# Side-chain requirements at a nanobody interface with a GIY-YIG domain

The site on this GIY-YIG domain-containing protein from Alphaproteobacteria posed a mixed chemical problem. Its loop, strand and helix residues placed greasy side chains beside charged ones, so a nanobody had to cover the former without stranding the latter. All structures and binding outcomes were model predictions, and experiments might show otherwise.

Target sequence: MPIIGNKLAFTRKNIDNAPDEPGVYALYVGGHLIYYGQSKTSIRRDLRDHLAGGMGECTAIATIYDRELALKPPTRQRDLLDEYKRAYGVLPHCNAEALNK

Starting nanobody: QVQLQESGGGLVQAGGSLRLSCAASGGTFRVNEMGWFRQAPGKEREFVAASYWNSDRTYYADSVRGRFTISRDNAKNTVYLEMNSLKPEDTAVYYCAAVVRVRLGPGTYRYRLFWGQGTQVTVSS

A model of the two together, with the target as the first chain:
């Protein structure tokens, strides 16, 4: 099941209007998915951290994101990652990089 | 605006059962996900169970798996929690939560998270 939100430009203005609520998000470079993330407390806070480079340089170069509110974000993230791996045989690039650190 | 109304809490002896209900109403909306959290005195609110509305996917906290069952009635926008084999550590205020798509106007929607007021569950030894 894909993320049910709409894609938005990964900019400070859009992120400041992102939900201050629990959920999941996807980061893209152009149309290419690079990362699935989750926040138990605030999507907005996590997106701000990614934009500022606070979660590493791999995701700081994102140009597009989408997001979805979720009652159990870690489980929703795992489902998204499992679906991606089933479809493509690998994790998204930045998720795979985070595991190798 | 969307409101969540819980019912079914109360006092029960250990080993007993209770069934919680939560209905969403108000305005024009579509439920995406509904579930239950709980908060015991002096503890942080913790996840209990959730159900997606457009699939059969359900999730449970490890502490309740096998004892609690979440179910739903899509036509009534209602989620249920059947709690069996209750233990004193299940004592808490149980909160309903819902992710809904709210209609703002023609072709315009927003996803929102709503919380209920909570219902007390007390399990005596």
């Amino acid at each position: 099941m894909p993320i049910i939100g709409n894609k938005l430009a990964f900019t400070r203005k859009n992120i400041d209007n992102a939900p201050d609520e629990p959920g999941v998000y996807a980061l893209y470079v152009g149309g290419h998915l690079i990362y699935y993330g989750q926040s138990k407390t605030s999507i907005r806070r996590d997106l701000r951290d990614h934009l500022a480079g606070g979660m590493g340089e791999c995701t700081a170069i994102a140009t597009i994101y989408d997001r979805e509110l979720a009652l159990k974000p870690p489980t929703r993230q795992r489902d998204l990652l499992d679906e991606y791996k089933r479809a493509y045989g690998v994790l998204p690039h930045c998720n795979a990089e985070a595991l190798n650190k | 605006q969307v409101q969540l109304q819980e019912s079914g809490g109360g006092l029960v002896q250990a080993g007993g059962s209770l069934r919680l209900s939560c209905a969403a109403s108000g305005g024009t909306f579509r439920v995406n996900e509904m579930g239950w959290f709980r908060q015991a005195p002096g503890k942080e609110r913790e996840f209990v169970a959730a159900s997606y509305w457009n699939s059969d996917r359900t999730y449970y906290a490890d502490s309740v798996r096998g004892r609690f069952t979440i179910s739903r009635d899509n036509a009534k926008n209602t989620v249920y929690l059947e709690m069996n084999s209750l233990k004193p550590e299940d004592t808490a205020v149980y909160y309903c939560a819902a992710v809904v798509r709210v209609r703002l106007g023609p072709g315009t929607y927003r996803y929102r998270l709503f919380w209920g007021q909570g219902t007390q569950v007390t399990v005596s030894s």

Residues were numbered sequentially along each chain rather than by an antibody scheme. Each round edited the parent, the best nanobody so far, which was kept unless a variant surpassed it.

## The target's N-terminus and strand

Round 1 combined N32Y+Y52F+L104V. Binder Asn32 in CDR1 had grazed target Ile4, Tyr52 in CDR2 had rested on target Met1, and Leu104 in CDR3 had no lasting contact. The variant was predicted to be a much weaker binder. It could not be placed reliably on the target, leaving the cause unclear.

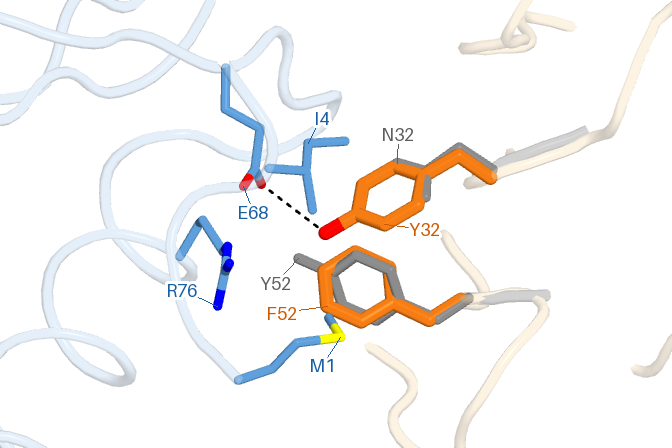
N32Y and Y52F near target Met1, Ile4 and Glu68, with old side chains gray, new ones orange and target residues blue. The close-ups each come from a single predicted structure, whose polar contacts are dashed; only those that persist from model to model count as bonds in the text.

Round 2 tried V31P+N32Y+V99I. Binder Val31 had no steady partner, Asn32 had brushed target Ile4, and Val99 in CDR3 had lain against target Leu69 and Leu71. The modelled complex formed far more readily, and this variant became the parent. Tyr32 packed against target Ile4 and Glu68 and hydrogen-bonded to the latter, Ile99 additionally reached target Ala70, and Pro31 made no steady contact. Both larger side chains plausibly improved the fit, although no edit was isolated.

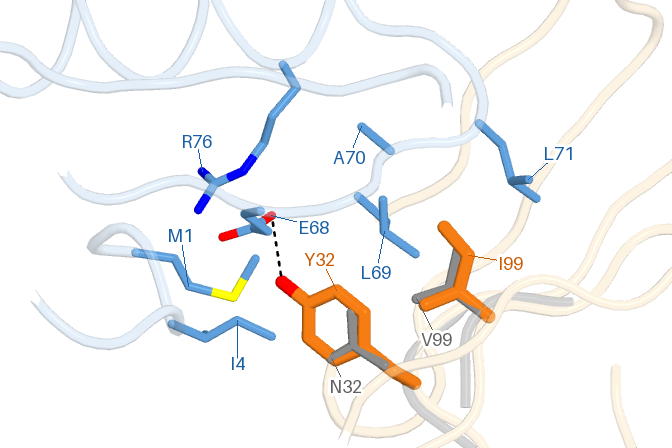
V99I and N32Y beside target Ile4, Glu68, Leu69, Ala70 and Leu71.

Round 3 introduced Y32F+Y52F+R57K. Binder Tyr32 had hydrogen-bonded to target Glu68, Tyr52 had covered target Met1, and Arg57 in CDR2 had formed a salt bridge with target Asp79. The result was a far weaker predicted hit. Phe52 and Lys57 kept those contacts, while Phe32 touched target Met1, Ile4 and Glu68 but lost the hydrogen bond. The missing hydroxyl was a likely cost, since it left a carboxylate against a nonpolar ring.

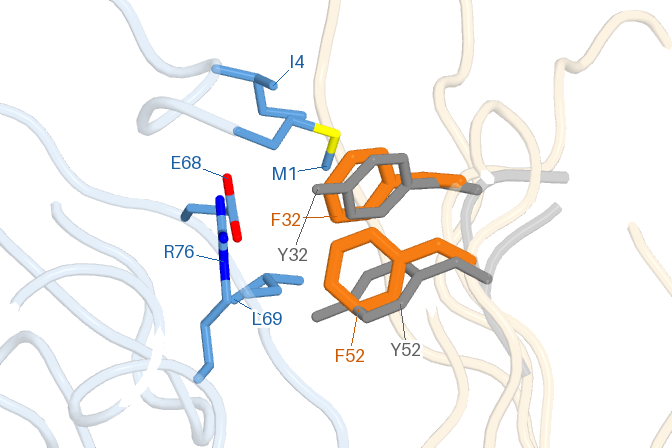
Y32F and Y52F near target Met1, Ile4 and Glu68.

## The Leu71 loop and adjoining helix

In round 4, G35W+R57Q+R112Y replaced binder Gly35 and Arg112, which had skimmed target Leu71 and Leu69 respectively, and Arg57, the partner of target Asp79. The model indicated that the edits hurt binding badly. No dependable complex emerged. Tryptophan may have crowded target Leu71, and neutral glutamine could not preserve the salt bridge.

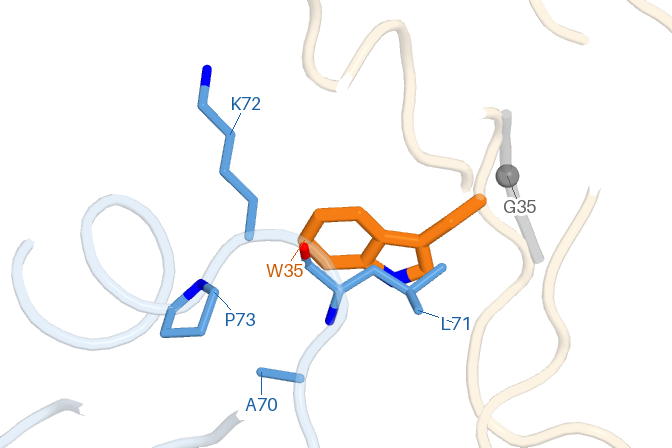
G35W overlaid on the parent's pose, beside target Ala70, Leu71 and Lys72.

Round 5 made Y59H+A97R+L113W. Binder Tyr59 had contacted target Thr75 and hydrogen-bonded to Asp79, Ala97 had met target Leu71, and Leu113 had rested on target Glu21 and Pro22. For predicted binding, the combination was strongly detrimental. Its orientation was uncertain, but a long, charged arginine seemed ill suited to alanine's place against a leucine.

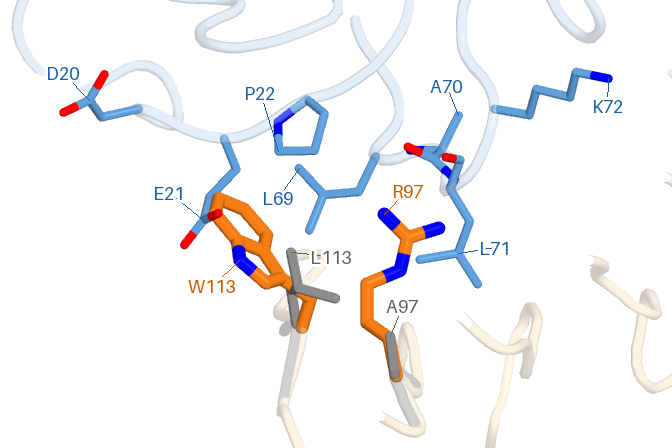
L113W and A97R on the parent's pose, near target Glu21, Pro22 and Leu71.

Round 6 tested Y52F+R57K+V100A. Binder Tyr52 had touched target Met1, Arg57 had paired with target Asp79, and Val100 had no persistent contact. This variant was computed to be the stronger binder and became the parent. Phe52 and Lys57 preserved their predecessors' contacts and Ala100 gained none, so the contacts did not explain the improvement. Their shared Y52F+R57K did point to Y32F as the liability in round 3, unless V100A compensated here.

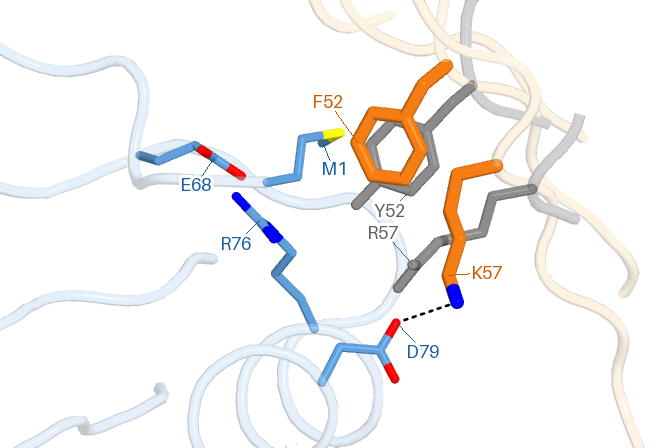
R57K and Y52F near target Asp79 and Met1.

## The CDR3 face and its neighbours

Round 7 brought Y32R+I99Y+Y111L. Binder Tyr32 had engaged target Met1, Ile4 and Glu68, Ile99 had spanned target Leu69 to Leu71, and Tyr111 had leaned on target Ile4. The complex was predicted to form far less readily, and no trustworthy arrangement was found. Arginine could in principle pair with target Glu68, but losing both rings beside Ile4 or enlarging position 99 may have outweighed that.

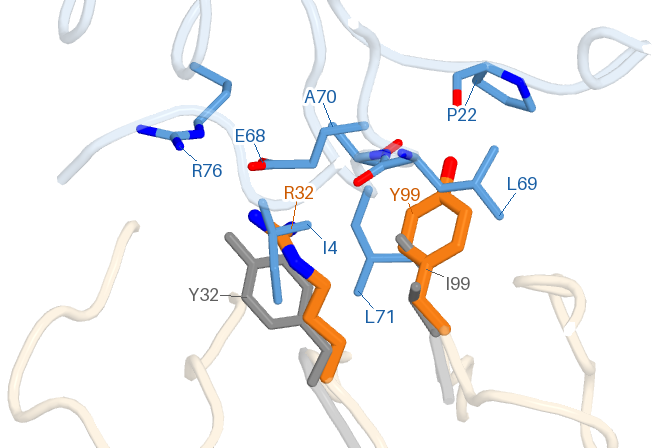
Y32R and I99Y on the parent's pose, near target Ile4, Glu68, Leu69 and Leu71.

In round 8, A97I+R110M+Y111N altered binder Ala97 against target Leu71, Arg110, which had hydrogen-bonded to the backbone of target Asn17, and Tyr111 against target Ile4. The variant was a much weaker hit in the model, without a credible binding geometry. Methionine could not donate that hydrogen bond, asparagine offered little nonpolar surface, and isoleucine was perhaps too bulky.

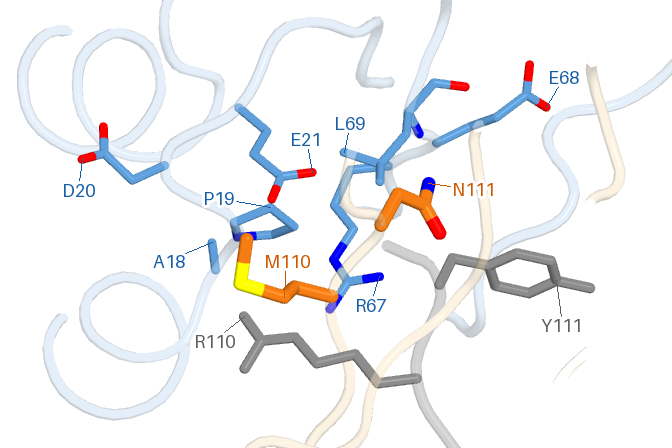
Y111N and R110M on the parent's pose, near target Asp20, Glu21 and Leu69.

Round 9 applied G35K+F52Y+L113W. Binder Gly35 had lightly touched target Leu71, Phe52 had covered target Met1, and Leu113 had met target Glu21. The edits were predicted to hurt binding severely, and the placement was unresolved. Because Tyr52 had served in earlier parents, suspicion fell on lysine beside the leucine or the bulk of tryptophan.

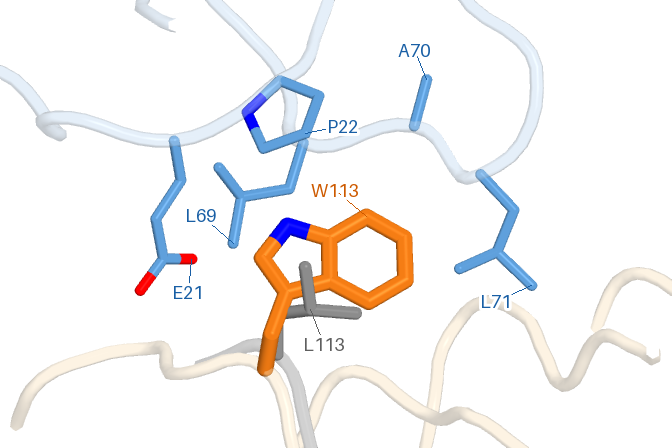
L113W on the parent's pose, beside target Glu21, Pro22 and Leu69.

## Packing at Met1 and Leu69

Round 10 examined Y32V+F52M+K57R. Binder Tyr32 had bonded to target Glu68, Phe52 had lain on target Met1, and Lys57 had paired with target Asp79. The computed effect on binding was highly detrimental. No reliable structure resulted, but arginine had previously made that salt bridge, so the loss of the two aromatic rings was the likelier cause.

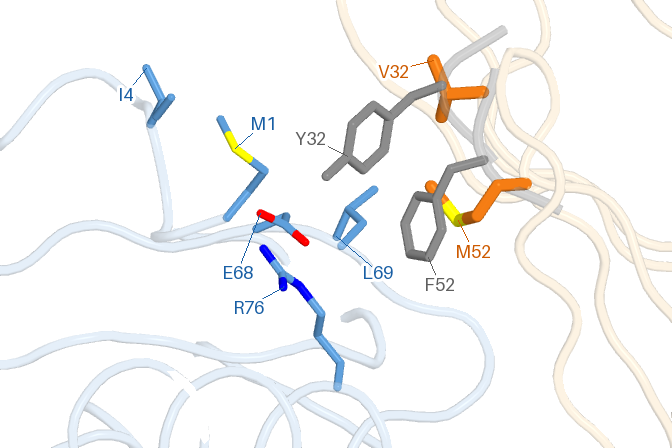
Y32V and F52M near target Met1, Ile4 and Glu68.

Round 11 used F52L+K57R+I99E, changing the binder's contacts with target Met1, Asp79 and the Leu69 to Leu71 stretch, respectively. The variant was expected to bind much more weakly and found no convincing position. Glutamate at 99 would have put a charge against nonpolar side chains, probably at a high cost in lost hydration.

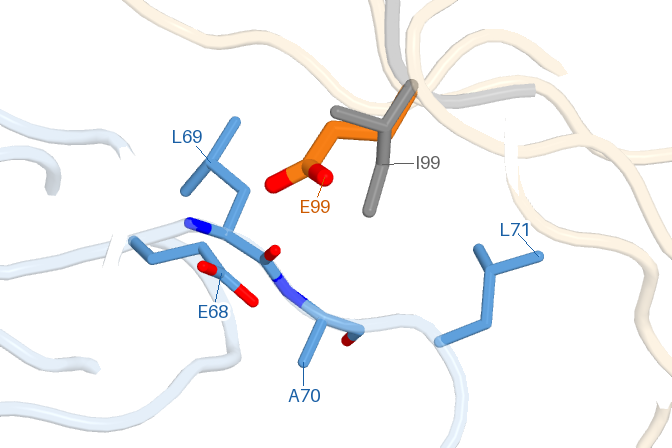
I99E on the parent's pose, beside target Leu69, Ala70 and Leu71.

In round 12, F52L+I99L+Y111H replaced binder Phe52 on target Met1, Ile99 on target Leu69 to Leu71, and Tyr111 on target Ile4. The modelled complex formed much less readily, and its geometry was doubtful. Greasiness alone may not have sufficed, since leucine lacks both phenylalanine's flat face and isoleucine's β-branch, although histidine could equally have been responsible.

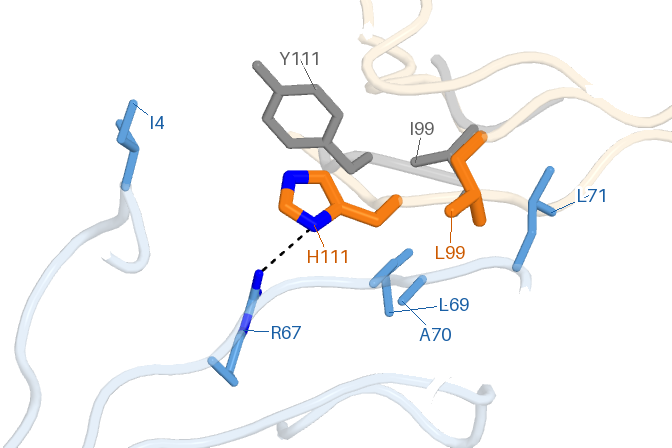
I99L and Y111H beside target Ile4, Leu69 and Leu71.

## The interface rim and centre

Round 13 made the single edit W53F in CDR2, where binder Trp53 had no sustained contact with the target. It gave a stronger predicted hit and became the parent. Phe53 made no steady contact either, so any explanation, such as an altered loop conformation, remained speculative.

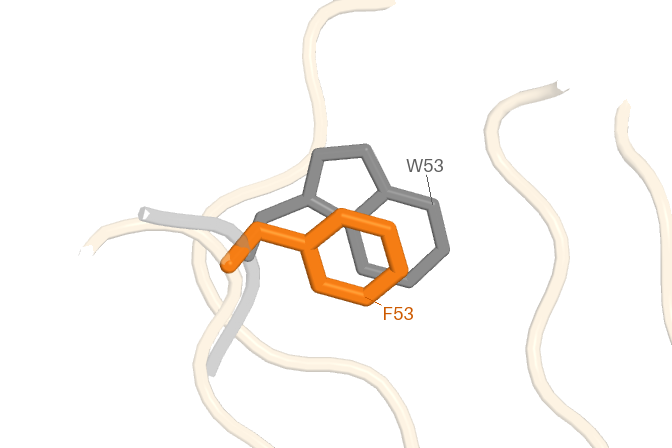
W53F, with no target residue close enough to be drawn.

Round 14 made A97S alone, at the binder alanine that had packed against target Leu71. In the model, this hurt binding greatly, and no secure placement remained. One added hydroxyl was enough, suggesting that this spot tolerated polarity or extra volume poorly.

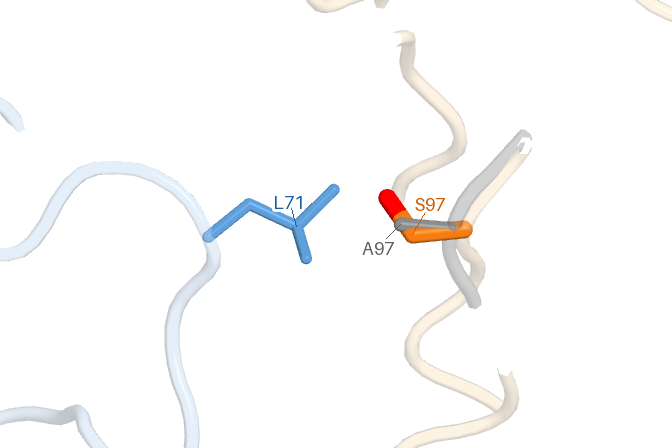
A97S beside target Leu71.

## CDR2 and the flanking contacts

Round 15 combined S55A+K57R+Y111Q. Binder Ser55 had grazed target Met1, Lys57 had paired with target Asp79, and Tyr111 had covered target Ile4. For predicted binding, the set was very detrimental. Ala55 lost its contact, while Arg57 kept the salt bridge and packed against target Asp79. Gln111 hydrogen-bonded to the backbone of target Ile4 and Leu69 and packed on Leu69. Elsewhere, binder Ala50 gained contact with target Leu71 and Tyr59 lost target Arg76. The new hydrogen bonds apparently could not offset the lost packing, perhaps because they merely replaced bonds to water.

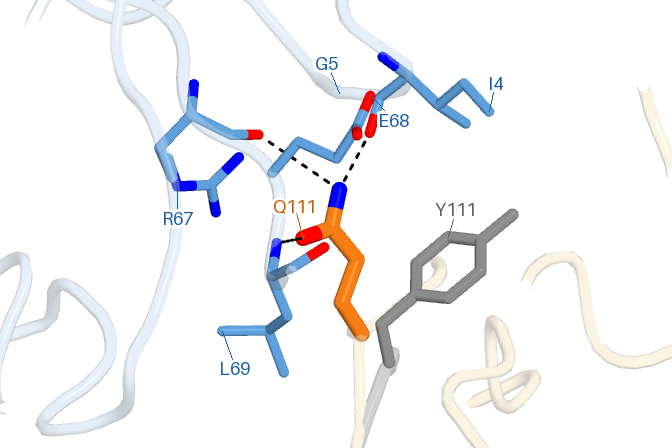
Y111Q near target Ile4, Glu68 and Leu69.

Round 16 introduced G35R+K57R+Y59R. Binder Gly35 had skirted target Leu71, Lys57 had paired with target Asp79, and Tyr59 had lain along target Thr75, Arg76 and Asp79, hydrogen-bonding to the last. The variant was a far weaker binder by prediction, with no settled orientation. Arg59 may have been repelled by target Arg76, and Arg35 may have lacked room.

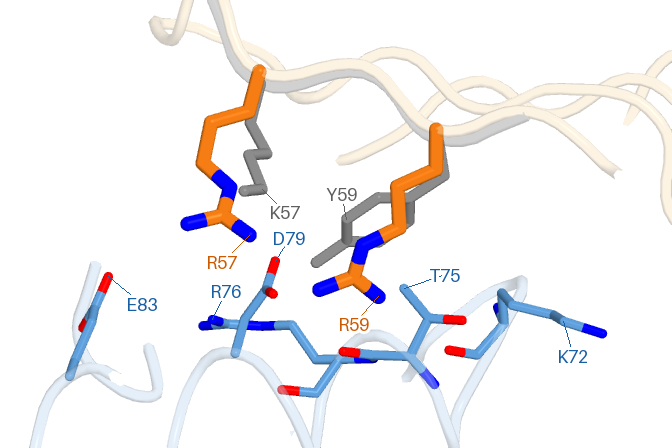
Y59R and K57R on the parent's pose, near target Thr75, Arg76 and Asp79.

Round 17 tried N54Y+Y59G+L113Y. Binder Asn54 had brushed target Met1, Tyr59 had lined the target helix, and Leu113 had touched target Glu21. The complex was computed to form far less readily and could not be modelled with confidence. Glycine removed the side chain that had both packed on and bonded to the helix, a plausible cause, though either new tyrosine could have contributed.

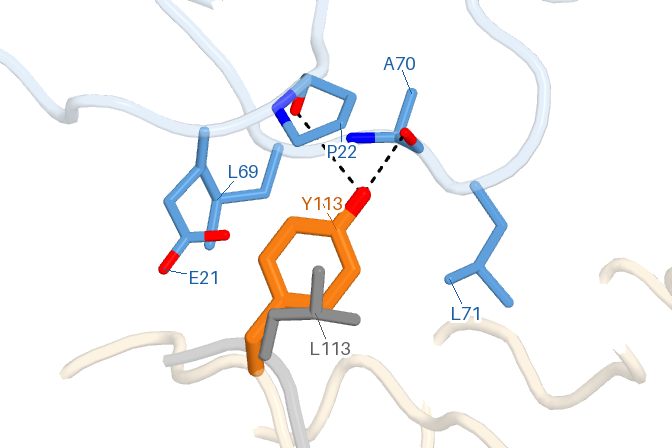
L113Y near target Glu21, Pro22 and Leu69.

Round 18 tested Y32M+F52S+S55P. Binder Tyr32 had engaged target Ile4 and Glu68, while Phe52 and, marginally, Ser55 had touched target Met1. The result was a much weaker predicted hit of uncertain placement. Two rings and the bond to target Glu68 were forfeited, and proline may have distorted CDR2.

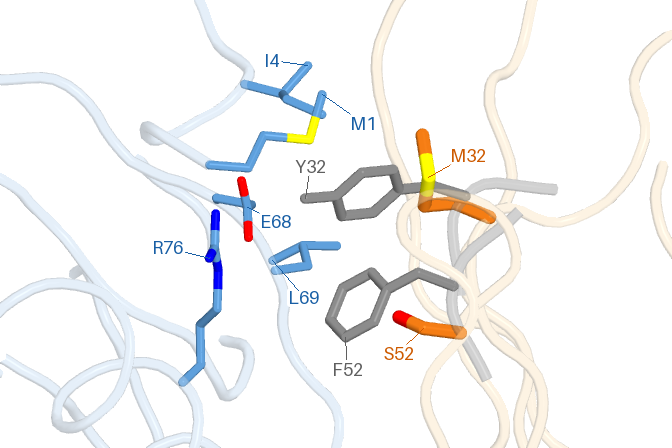
Y32M and F52S near target Met1, Ile4 and Glu68.

## What the target favored

The best design came from round 13 and carried V31P+N32Y+Y52F+W53F+R57K+V99I+V100A. It was predicted to bind far better than the starting nanobody, with a confidently modelled interface.

Final nanobody: QVQLQESGGGLVQAGGSLRLSCAASGGTFRPYEMGWFRQAPGKEREFVAASFFNSDKTYYADSVRGRFTISRDNAKNTVYLEMNSLKPEDTAVYYCAAIARVRLGPGTYRYRLFWGQGTQVTVSS

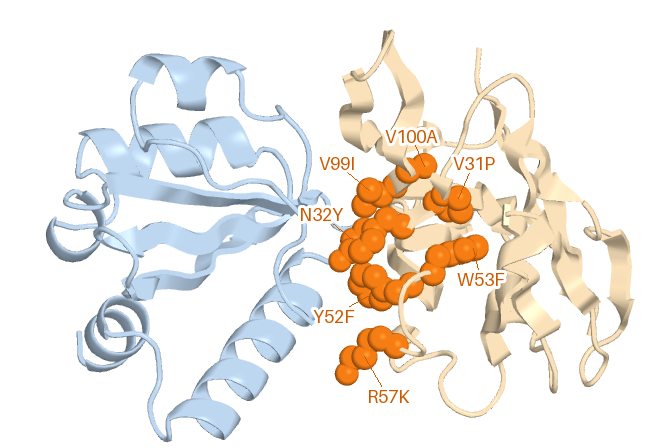
The final complex, with the target pale blue, the binder pale orange and side chains differing from the start as orange spheres.

The predictions favored a close, nonpolar fit around target Leu71, supplied by binder Phe37, a small Ala97 and a β-branched Ile99, with binder Glu33 hydrogen-bonding to that leucine's backbone. Around this centre they favored aromatic binder residues: Tyr32 for target Ile4 and Glu68, Phe52 for Met1, Tyr111 for Ile4, Phe47 for Lys72, and Tyr59 for the helix. Target Asp79 was met by the Tyr59 hydroxyl and a positive charge at binder 57, and target Glu21 by binder Leu113.

The clearest edit to avoid was serine at binder 97. Less certainly, because those edits came in combinations, the predictions disfavored bulk or charge at 35 and 97, charge or a ring at 99, large rings at 113, and loss of the tyrosines at 32, 59 and 111.